Mutations in a nanobody designed against a CENP-V/GFA domain

The nanobody covers a surface of short strands, a small helix and the C-terminal tail of its target, a CENP-V/GFA domain-containing protein from Gammaproteobacteria. All structures and effects described here are computer predictions, with no binding measurements behind them.

Target sequence: MVTGSCICNTIEFEVAGDDFEVVQCHCSKCRRITGSTADAMIVVPRNTLTWIKGLESISTYKSENGGGRSFCGNCGGPLPNEDGDVYWVPAGILNGDYKATVKAHIYVGSKLPWEEIGGSAPQYEENVT

Starting nanobody: QVQLVETGGGSVQAGDSLTLSCAASERGVRFISMGWYRQVPGKEREPVAALDSIWGDTNYADSVEGRFTISRDNAKNTMYLRMSSLKPEDTAVYYCAALSISVNTDDLLYWGQGTQVTVSS

The two are predicted to dock like this:
Amino acid sequence: MVTGSCICNTIEFEVAGDDFEVVQCHCSKCRRITGSTADAMIVVPRNTLTWIKGLESISTYKSENGGGRSFCGNCGGPLPNEDGDVYWVPAGILNGDYKATVKAHIYVGSKLPWEEIGGSAPQYEENVT
Amino acid sequence: QVQLVETGGGSVQAGDSLTLSCAASERGVRFISMGWYRQVPGKEREPVAALDSIWGDTNYADSVEGRFTISRDNAKNTMYLRMSSLKPEDTAVYYCAALSISVNTDDLLYWGQGTQVTVSS
């Protein structure tokens, strides 16, 4: 079990497992929503994530085309976002020691020009290419 | 192993509509980026439409914009291509492709087997 929370601890959750796969998205929307070079996301089955407290304080942004992100309504910290049968979990908010492997970088055609992507994970410019 | 399966192809006349479907063969697969490609014999496969699973944004080849619509149903984990105002030059084998996460596999990129669309003048 791995726990996570927003910075103010109003909202806490836990995820089953201790070995996760990360996808890093470098598209302009992912950069804007995080304020960073990429959104590093862990995808988990919905039934493996349990909210411990504060679920009622979650705010959600929904884009015109149905995508979105969830945040703490108090501190603005990023939180897992439900999407069908999965949650997209911000990788940086998980606590403790767990194993993670970057499986792919996507939309690297839109990365910031000063970023150098490390590691050997496959890189996709756009979509599936 | 996960496979993508296309359905909905066939023969139609110019001006008609068709809807193609693409589904994963296994449950627990989540598309993170997906698209439709097409290939005419003797030519390279070309992109037709793309869908970003994260934000839901779409992109289309110039030759199909305004006529084709890509969409998805997350509950069924199924992608669609609605093709309207079909032209003879749309005749091709249509392939779906996706970057997907699936339990118990190292593969990320998946291609379908293809479905024929033939448009008669």
């Amino acid at each position: 079990m791995v726990t996570g929370s927003c910075i103010c601890n109003t909202i806490e959750f836990e995820v089953a497992g201790d070995d996760f796969e990360v996808v890093q998205c470098h598209c302009s929307k992912c950069r804007r929503i995080t304020g960073s070079t990429a959104d590093a996301m862990i995808v988990v089955p919905r039934n493996t994530l349990t909210w411990i407290k504060g679920l009622e304080s979650i705010s959600t942004y929904k884009s015109e085309n149905g995508g979105g992100r969830s945040f703490c309504g108090n501190c603005g910290g990023p939180l897992p976002n439900e999407d069908g049968d999965v949650y997209w979990v911000p990788a940086g908010i998980l606590n403790g020691d767990y194993k993670a492997t970057v499986k792919a970088h996507i939309y690297v055609g839109s990365k910031l020009p000063w970023e150098e992507i490390g590691g050997s994970a496959p890189q996709y410019e756009e979509n599936v290419t | 192993q996960v496979q993508l399966v296309e359905t909905g192809g066939g023969s139609v006349q110019a001006g008609d509509s068709l809807t193609l479907s693409c589904a994963a063969s296994e449950r627990g697969v989540r598309f993170i980026s997906m698209g439709w490609y097409r290939q005419v014999p003797g030519k390279e496969r070309e992109p037709v439409a793309a869908l970003d699973s994260i934000w839901g944004d779409t992109n289309y080849a110039d030759s199909v914009e305004g006529r084709f619509t890509i969409s998805r149903d997350n509950a069924k984990n199924t992608m669609y291509l609605r093709m309207s105002s079909l032209k003879p030059e749309d005749t091709a084998v249509y392939y779906c492709a996706a970057l997907s996460i699936s339990v118990n596999t190292d593969d990320l990129l998946y291609w379908g087997q293809g479905t024929q669309v033939t448009v008669s003048s």

Numbering is sequential along each chain rather than by an antibody scheme. Each trial mutates the nanobody and is compared with the baseline, the best design so far.

Trial 1 changes Arg30 to Tyr in CDR1, where the arginine forms a salt bridge with target Asp83 and lies against Val86. Predicted binding is about the same, so the baseline stays. The tyrosine contacts target Asp85 and Val86, while nanobody Lys76 takes up a salt bridge with Asp83, which may compensate.

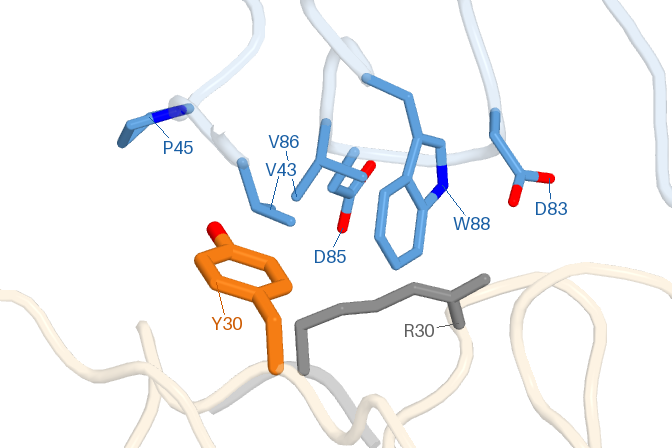
Arg30 to Tyr near target Asp83, Asp85 and Val86, with the old side chain gray, the new one orange and target residues blue. Dashes in these pictures mark polar contacts in a single prediction; the text counts only contacts that most of the models share.

Trial 2 changes Ser33 to Arg, replacing a CDR1 residue that hydrogen bonds to Asn127 in the target's tail. No appreciable change in binding is expected, and serine is kept. The arginine reaches the target backbone from Glu125 to Asn127, but nanobody Met34 and Ala50 lose their contacts with Asn127, suggesting an even trade.

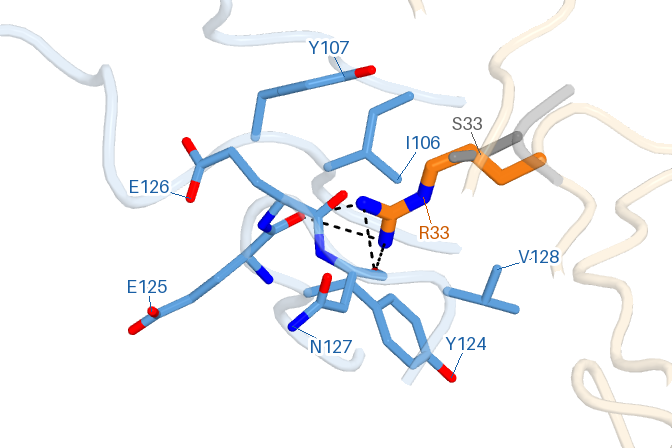
Ser33 to Arg beside target Ile106 and Glu125 to Val128.

Trial 3 changes Trp55 to Ile in CDR2. The tryptophan sits between target Lys29, Cys30 and Ile33 in the helix and Tyr61, Ser63 and Gly67 to Arg69 in the strands. The mutation is predicted to weaken binding greatly and is dropped. The complex cannot be modelled reliably, perhaps because a short, branched side chain cannot span this site as an indole does.

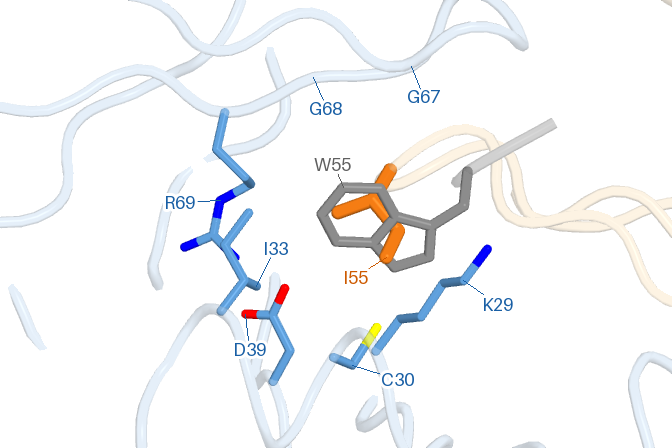
Trp55 to Ile near target Lys29, Cys30, Ile33 and Gly67 to Arg69.

Trial 4 changes Leu51 to Tyr, at a CDR2 position that only grazes target Asn127. Predicted binding is essentially unchanged, and leucine remains. The tyrosine's backbone hydrogen bonds to Asn127 while nanobody Ser33 loses its hydrogen bonds there, so the ring itself appears to add little.

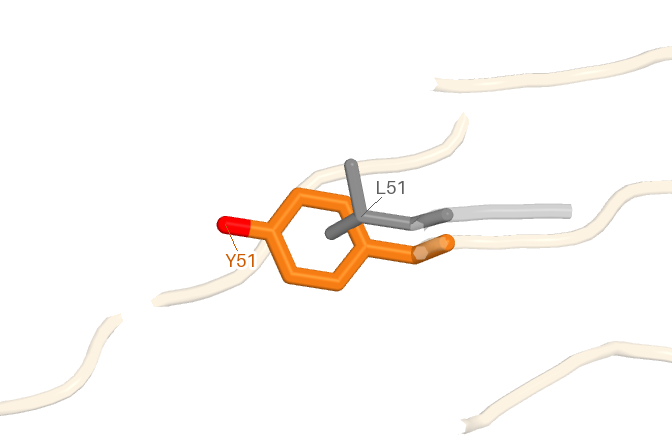
Leu51 to Tyr, with no target residue near enough to draw.

Trial 5 changes Ser53 to Gly in CDR2, where the serine has marginal contact with target Asp83. This design is expected to be a stronger binder and becomes the baseline. The glycine only brushes target Trp88, and nanobody Ile32 gains contact with Ile106. Direct contacts explain little, though glycine's backbone freedom may help the loop settle.

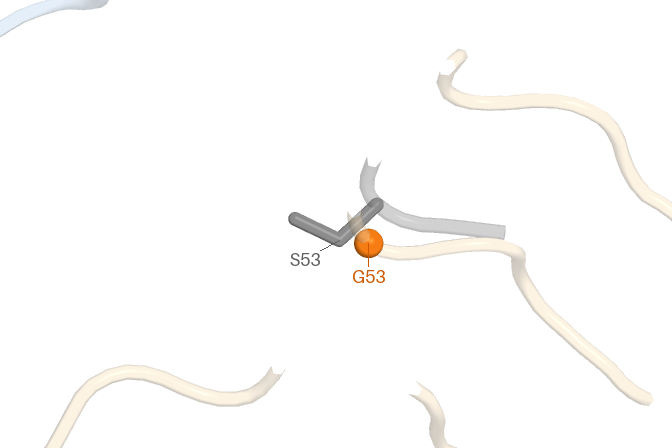
Ser53 to Gly, with no target residue within drawing range.

Trial 6 tests Ser33 to Arg with Gly53 present, where the serine hydrogen bonds to the backbone of target Asn127. This time the mutation is predicted to weaken binding, and it is set aside. Arginine again binds the tail's backbone, but nanobody Ala50 loses Asn127 and Trp111 shifts from Val128 to Thr129. The long side chain seems to rearrange the tail contacts without net benefit, although why the two backgrounds differ is unclear.

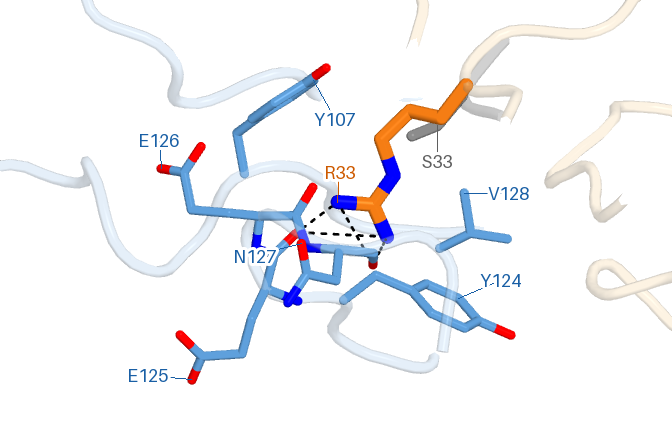
Ser33 to Arg beside target Tyr107 and Glu125 to Val128.

Trial 7 changes Asp52 to Pro in CDR2, where the aspartate lightly touches target Tyr107. A much weaker binder is expected, so the baseline holds. No dependable bound structure emerges. Proline restricts the backbone and may distort the loop that carries nanobody Ile54 and Trp55.

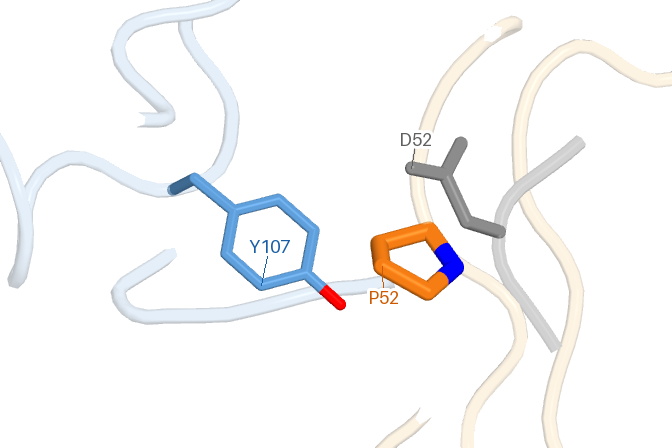
Asp52 to Pro beside target Tyr107.

Trial 8 changes Asp57 to Trp. This CDR2 aspartate forms a salt bridge with target Lys29 and a hydrogen bond with Asn65. The mutation is predicted to weaken binding and is not retained. Tryptophan rests against Lys29 but makes neither polar interaction, which probably accounts for the loss.

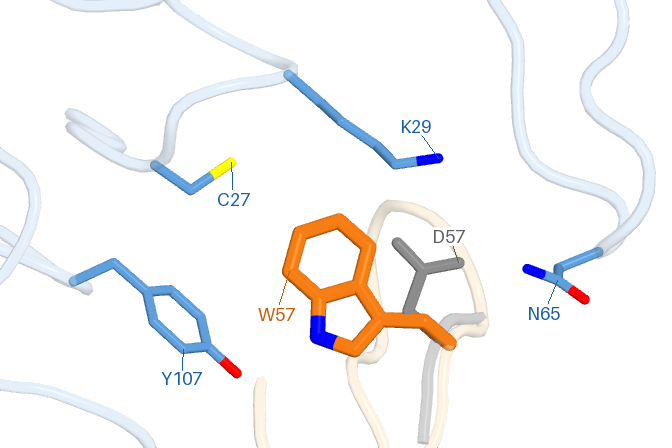
Asp57 to Trp near target Lys29 and Asn65.

Trial 9 returns to Arg30 to Tyr, with the baseline arginine now pairing with both target Asp83 and Asp85 and touching Val86. Predicted binding again hardly changes, and arginine stays. Tyrosine keeps only the Val86 contact and no replacement salt bridge appears, suggesting that these charge pairs contribute little overall.

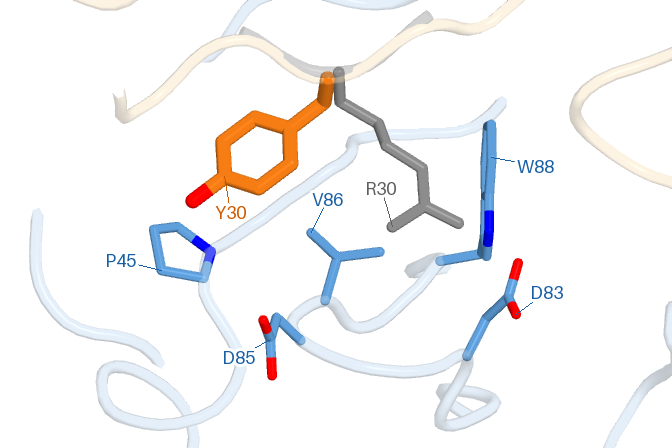
Arg30 to Tyr near target Asp83, Asp85 and Val86.

Trial 10 changes Asp57 to Glu, lengthening the side chain that engages target Lys29 and Asn65. The variant is expected to be a weaker binder and is discarded. Glutamate preserves the salt bridge but, like tryptophan, loses Asn65. Charge alone thus seems insufficient, and aspartate's length may let it reach both partners.

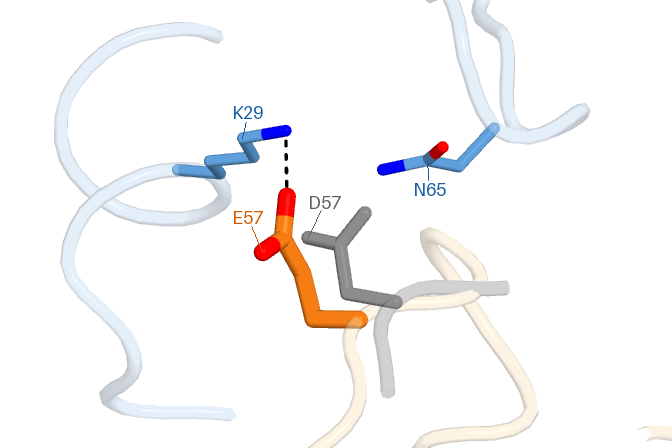
Asp57 to Glu between target Lys29 and Asn65.

Trial 11 changes Leu108 to Phe in CDR3, where the leucine contacts target Lys103 and Tyr124. The mutation is predicted to strengthen binding and joins Gly53 in the baseline. Phenylalanine keeps those contacts and adds target Val23, Ala104 and Ile106, while nanobody Ile32 gives up Val23 and Ile106. The larger ring probably fills this mostly nonpolar patch more completely.

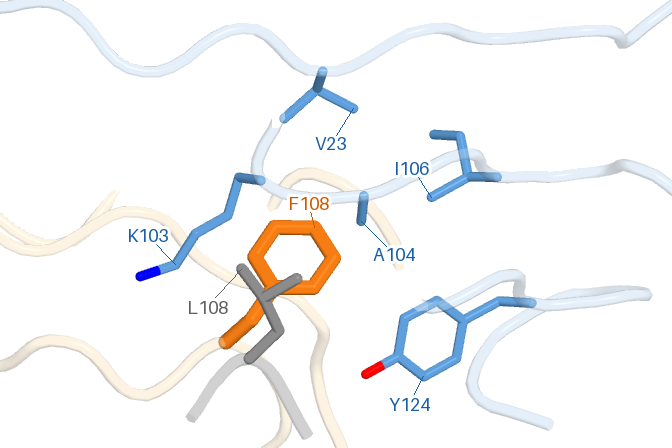
Leu108 to Phe among target Val23, Lys103, Ala104, Ile106 and Tyr124.

Trial 12 changes Asp52 to Phe, at the position that skims target Tyr107. The result is expected to be a weaker binder, and aspartate is kept. The ring reaches target Cys25, Cys27 and Tyr107, but nanobody Ser33 loses its hydrogen bond to the Asn127 backbone. Together with the proline result, this suggests that aspartate supports the local geometry more than it binds the target.

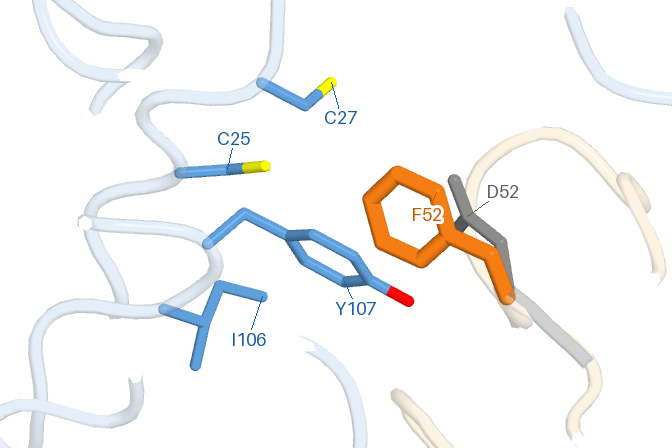
Asp52 to Phe near target Cys25, Cys27 and Tyr107.

Trial 13 changes Trp55 to Gln, in the site bounded by target Lys29, Cys30, Ile33, Tyr61, Ser63 and Gly67 to Arg69. Binding is predicted to weaken sharply, leaving the baseline in place. As with isoleucine, the nanobody cannot be placed with confidence. Neither smaller residue, polar or nonpolar, substitutes, which points to a need for the broad aromatic surface.

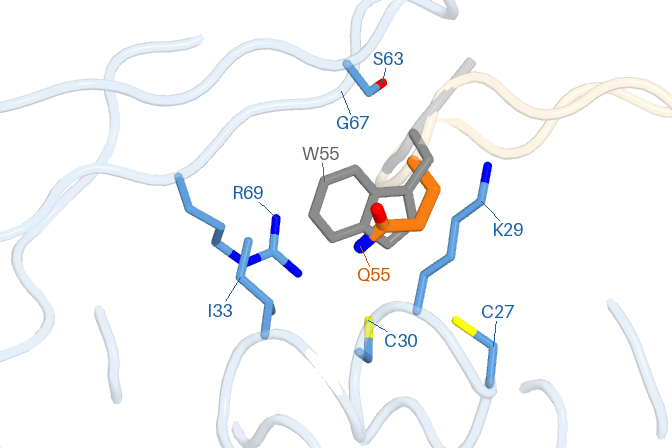
Trp55 to Gln near target Lys29, Cys30, Ile33, Ser63 and Arg69.

Trial 14 changes Phe108 to Ser, removing the ring that touches target Val23, Lys103, Ala104, Ile106 and Tyr124. This design is expected to be a far weaker binder and is not adopted. Serine reaches only Lys103, and nanobody Tyr37 and Trp111 lose contacts with the tail. The order of phenylalanine, leucine and serine is consistent with a site that rewards nonpolar bulk.

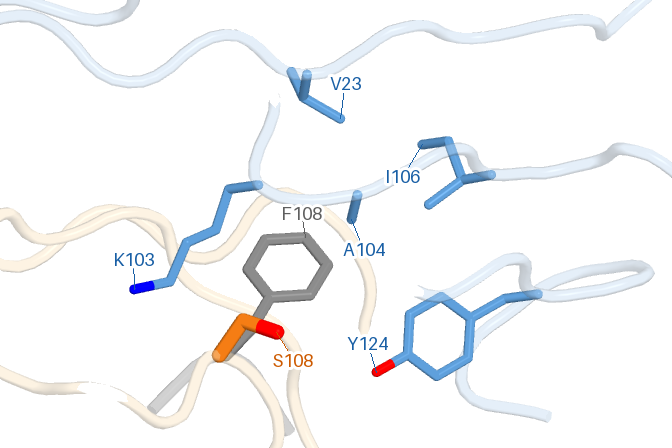
Phe108 to Ser among target Val23, Lys103, Ala104, Ile106 and Tyr124.

Trial 15 changes Leu99 to Ile in CDR3, where the leucine lies against target Tyr124 and Val128. The mutation is predicted to weaken binding severely and is dropped. Isoleucine touches the same residues, although nanobody Phe108 loses target Ile106. The contacts do not explain so large an effect, but branching next to the backbone may disturb CDR3.

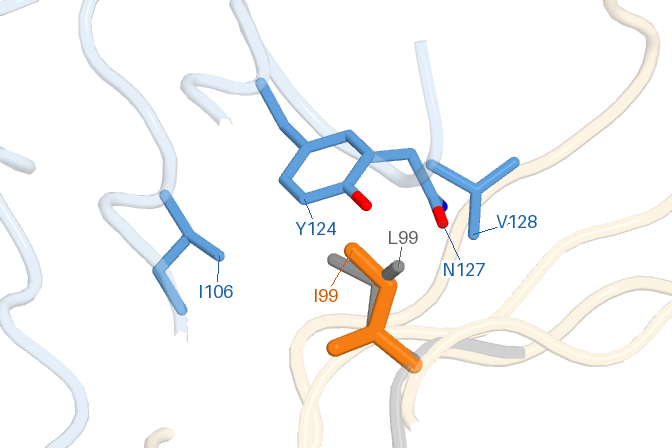
Leu99 to Ile near target Ile106, Tyr124 and Val128.

The best design carries Ser53 to Gly and Leu108 to Phe. It has a confidently modelled interface and is expected to be a much stronger binder than the starting nanobody.

Final nanobody: QVQLVETGGGSVQAGDSLTLSCAASERGVRFISMGWYRQVPGKEREPVAALDGIWGDTNYADSVEGRFTISRDNAKNTMYLRMSSLKPEDTAVYYCAALSISVNTDDFLYWGQGTQVTVSS

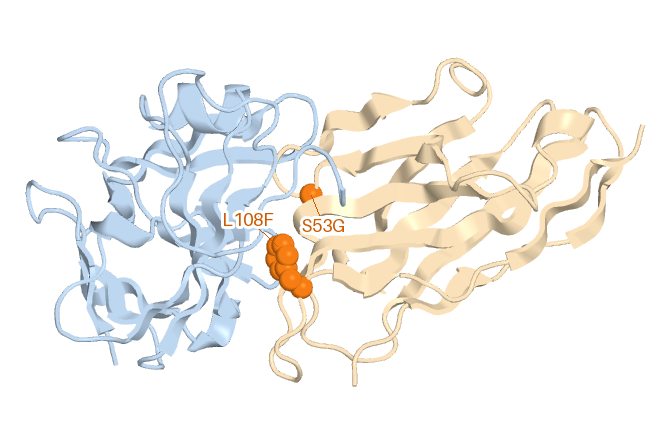
The final complex, with the target pale blue, the nanobody pale orange and the side chains that differ from the start as orange spheres.

Against this target, the predictions favor large aromatic side chains at nanobody positions 55 and 108: tryptophan between the target's helix and strands, and phenylalanine on the patch around Ile106 and Tyr124. They also favor leucine at 99 against target Tyr124 and Val128, aspartate at 57 to reach both Lys29 and Asn65, and glycine at 53. Nanobody Ser33, Met34 and Tyr37 hold the target's tail through modelled hydrogen bonds to Asn127, while positions 30 and 51 tolerate tyrosine without gain. The predictions argue against shrinking either aromatic residue, lengthening position 57, or introducing isoleucine at 99, proline or phenylalanine at 52, or arginine at 33 when Gly53 is present.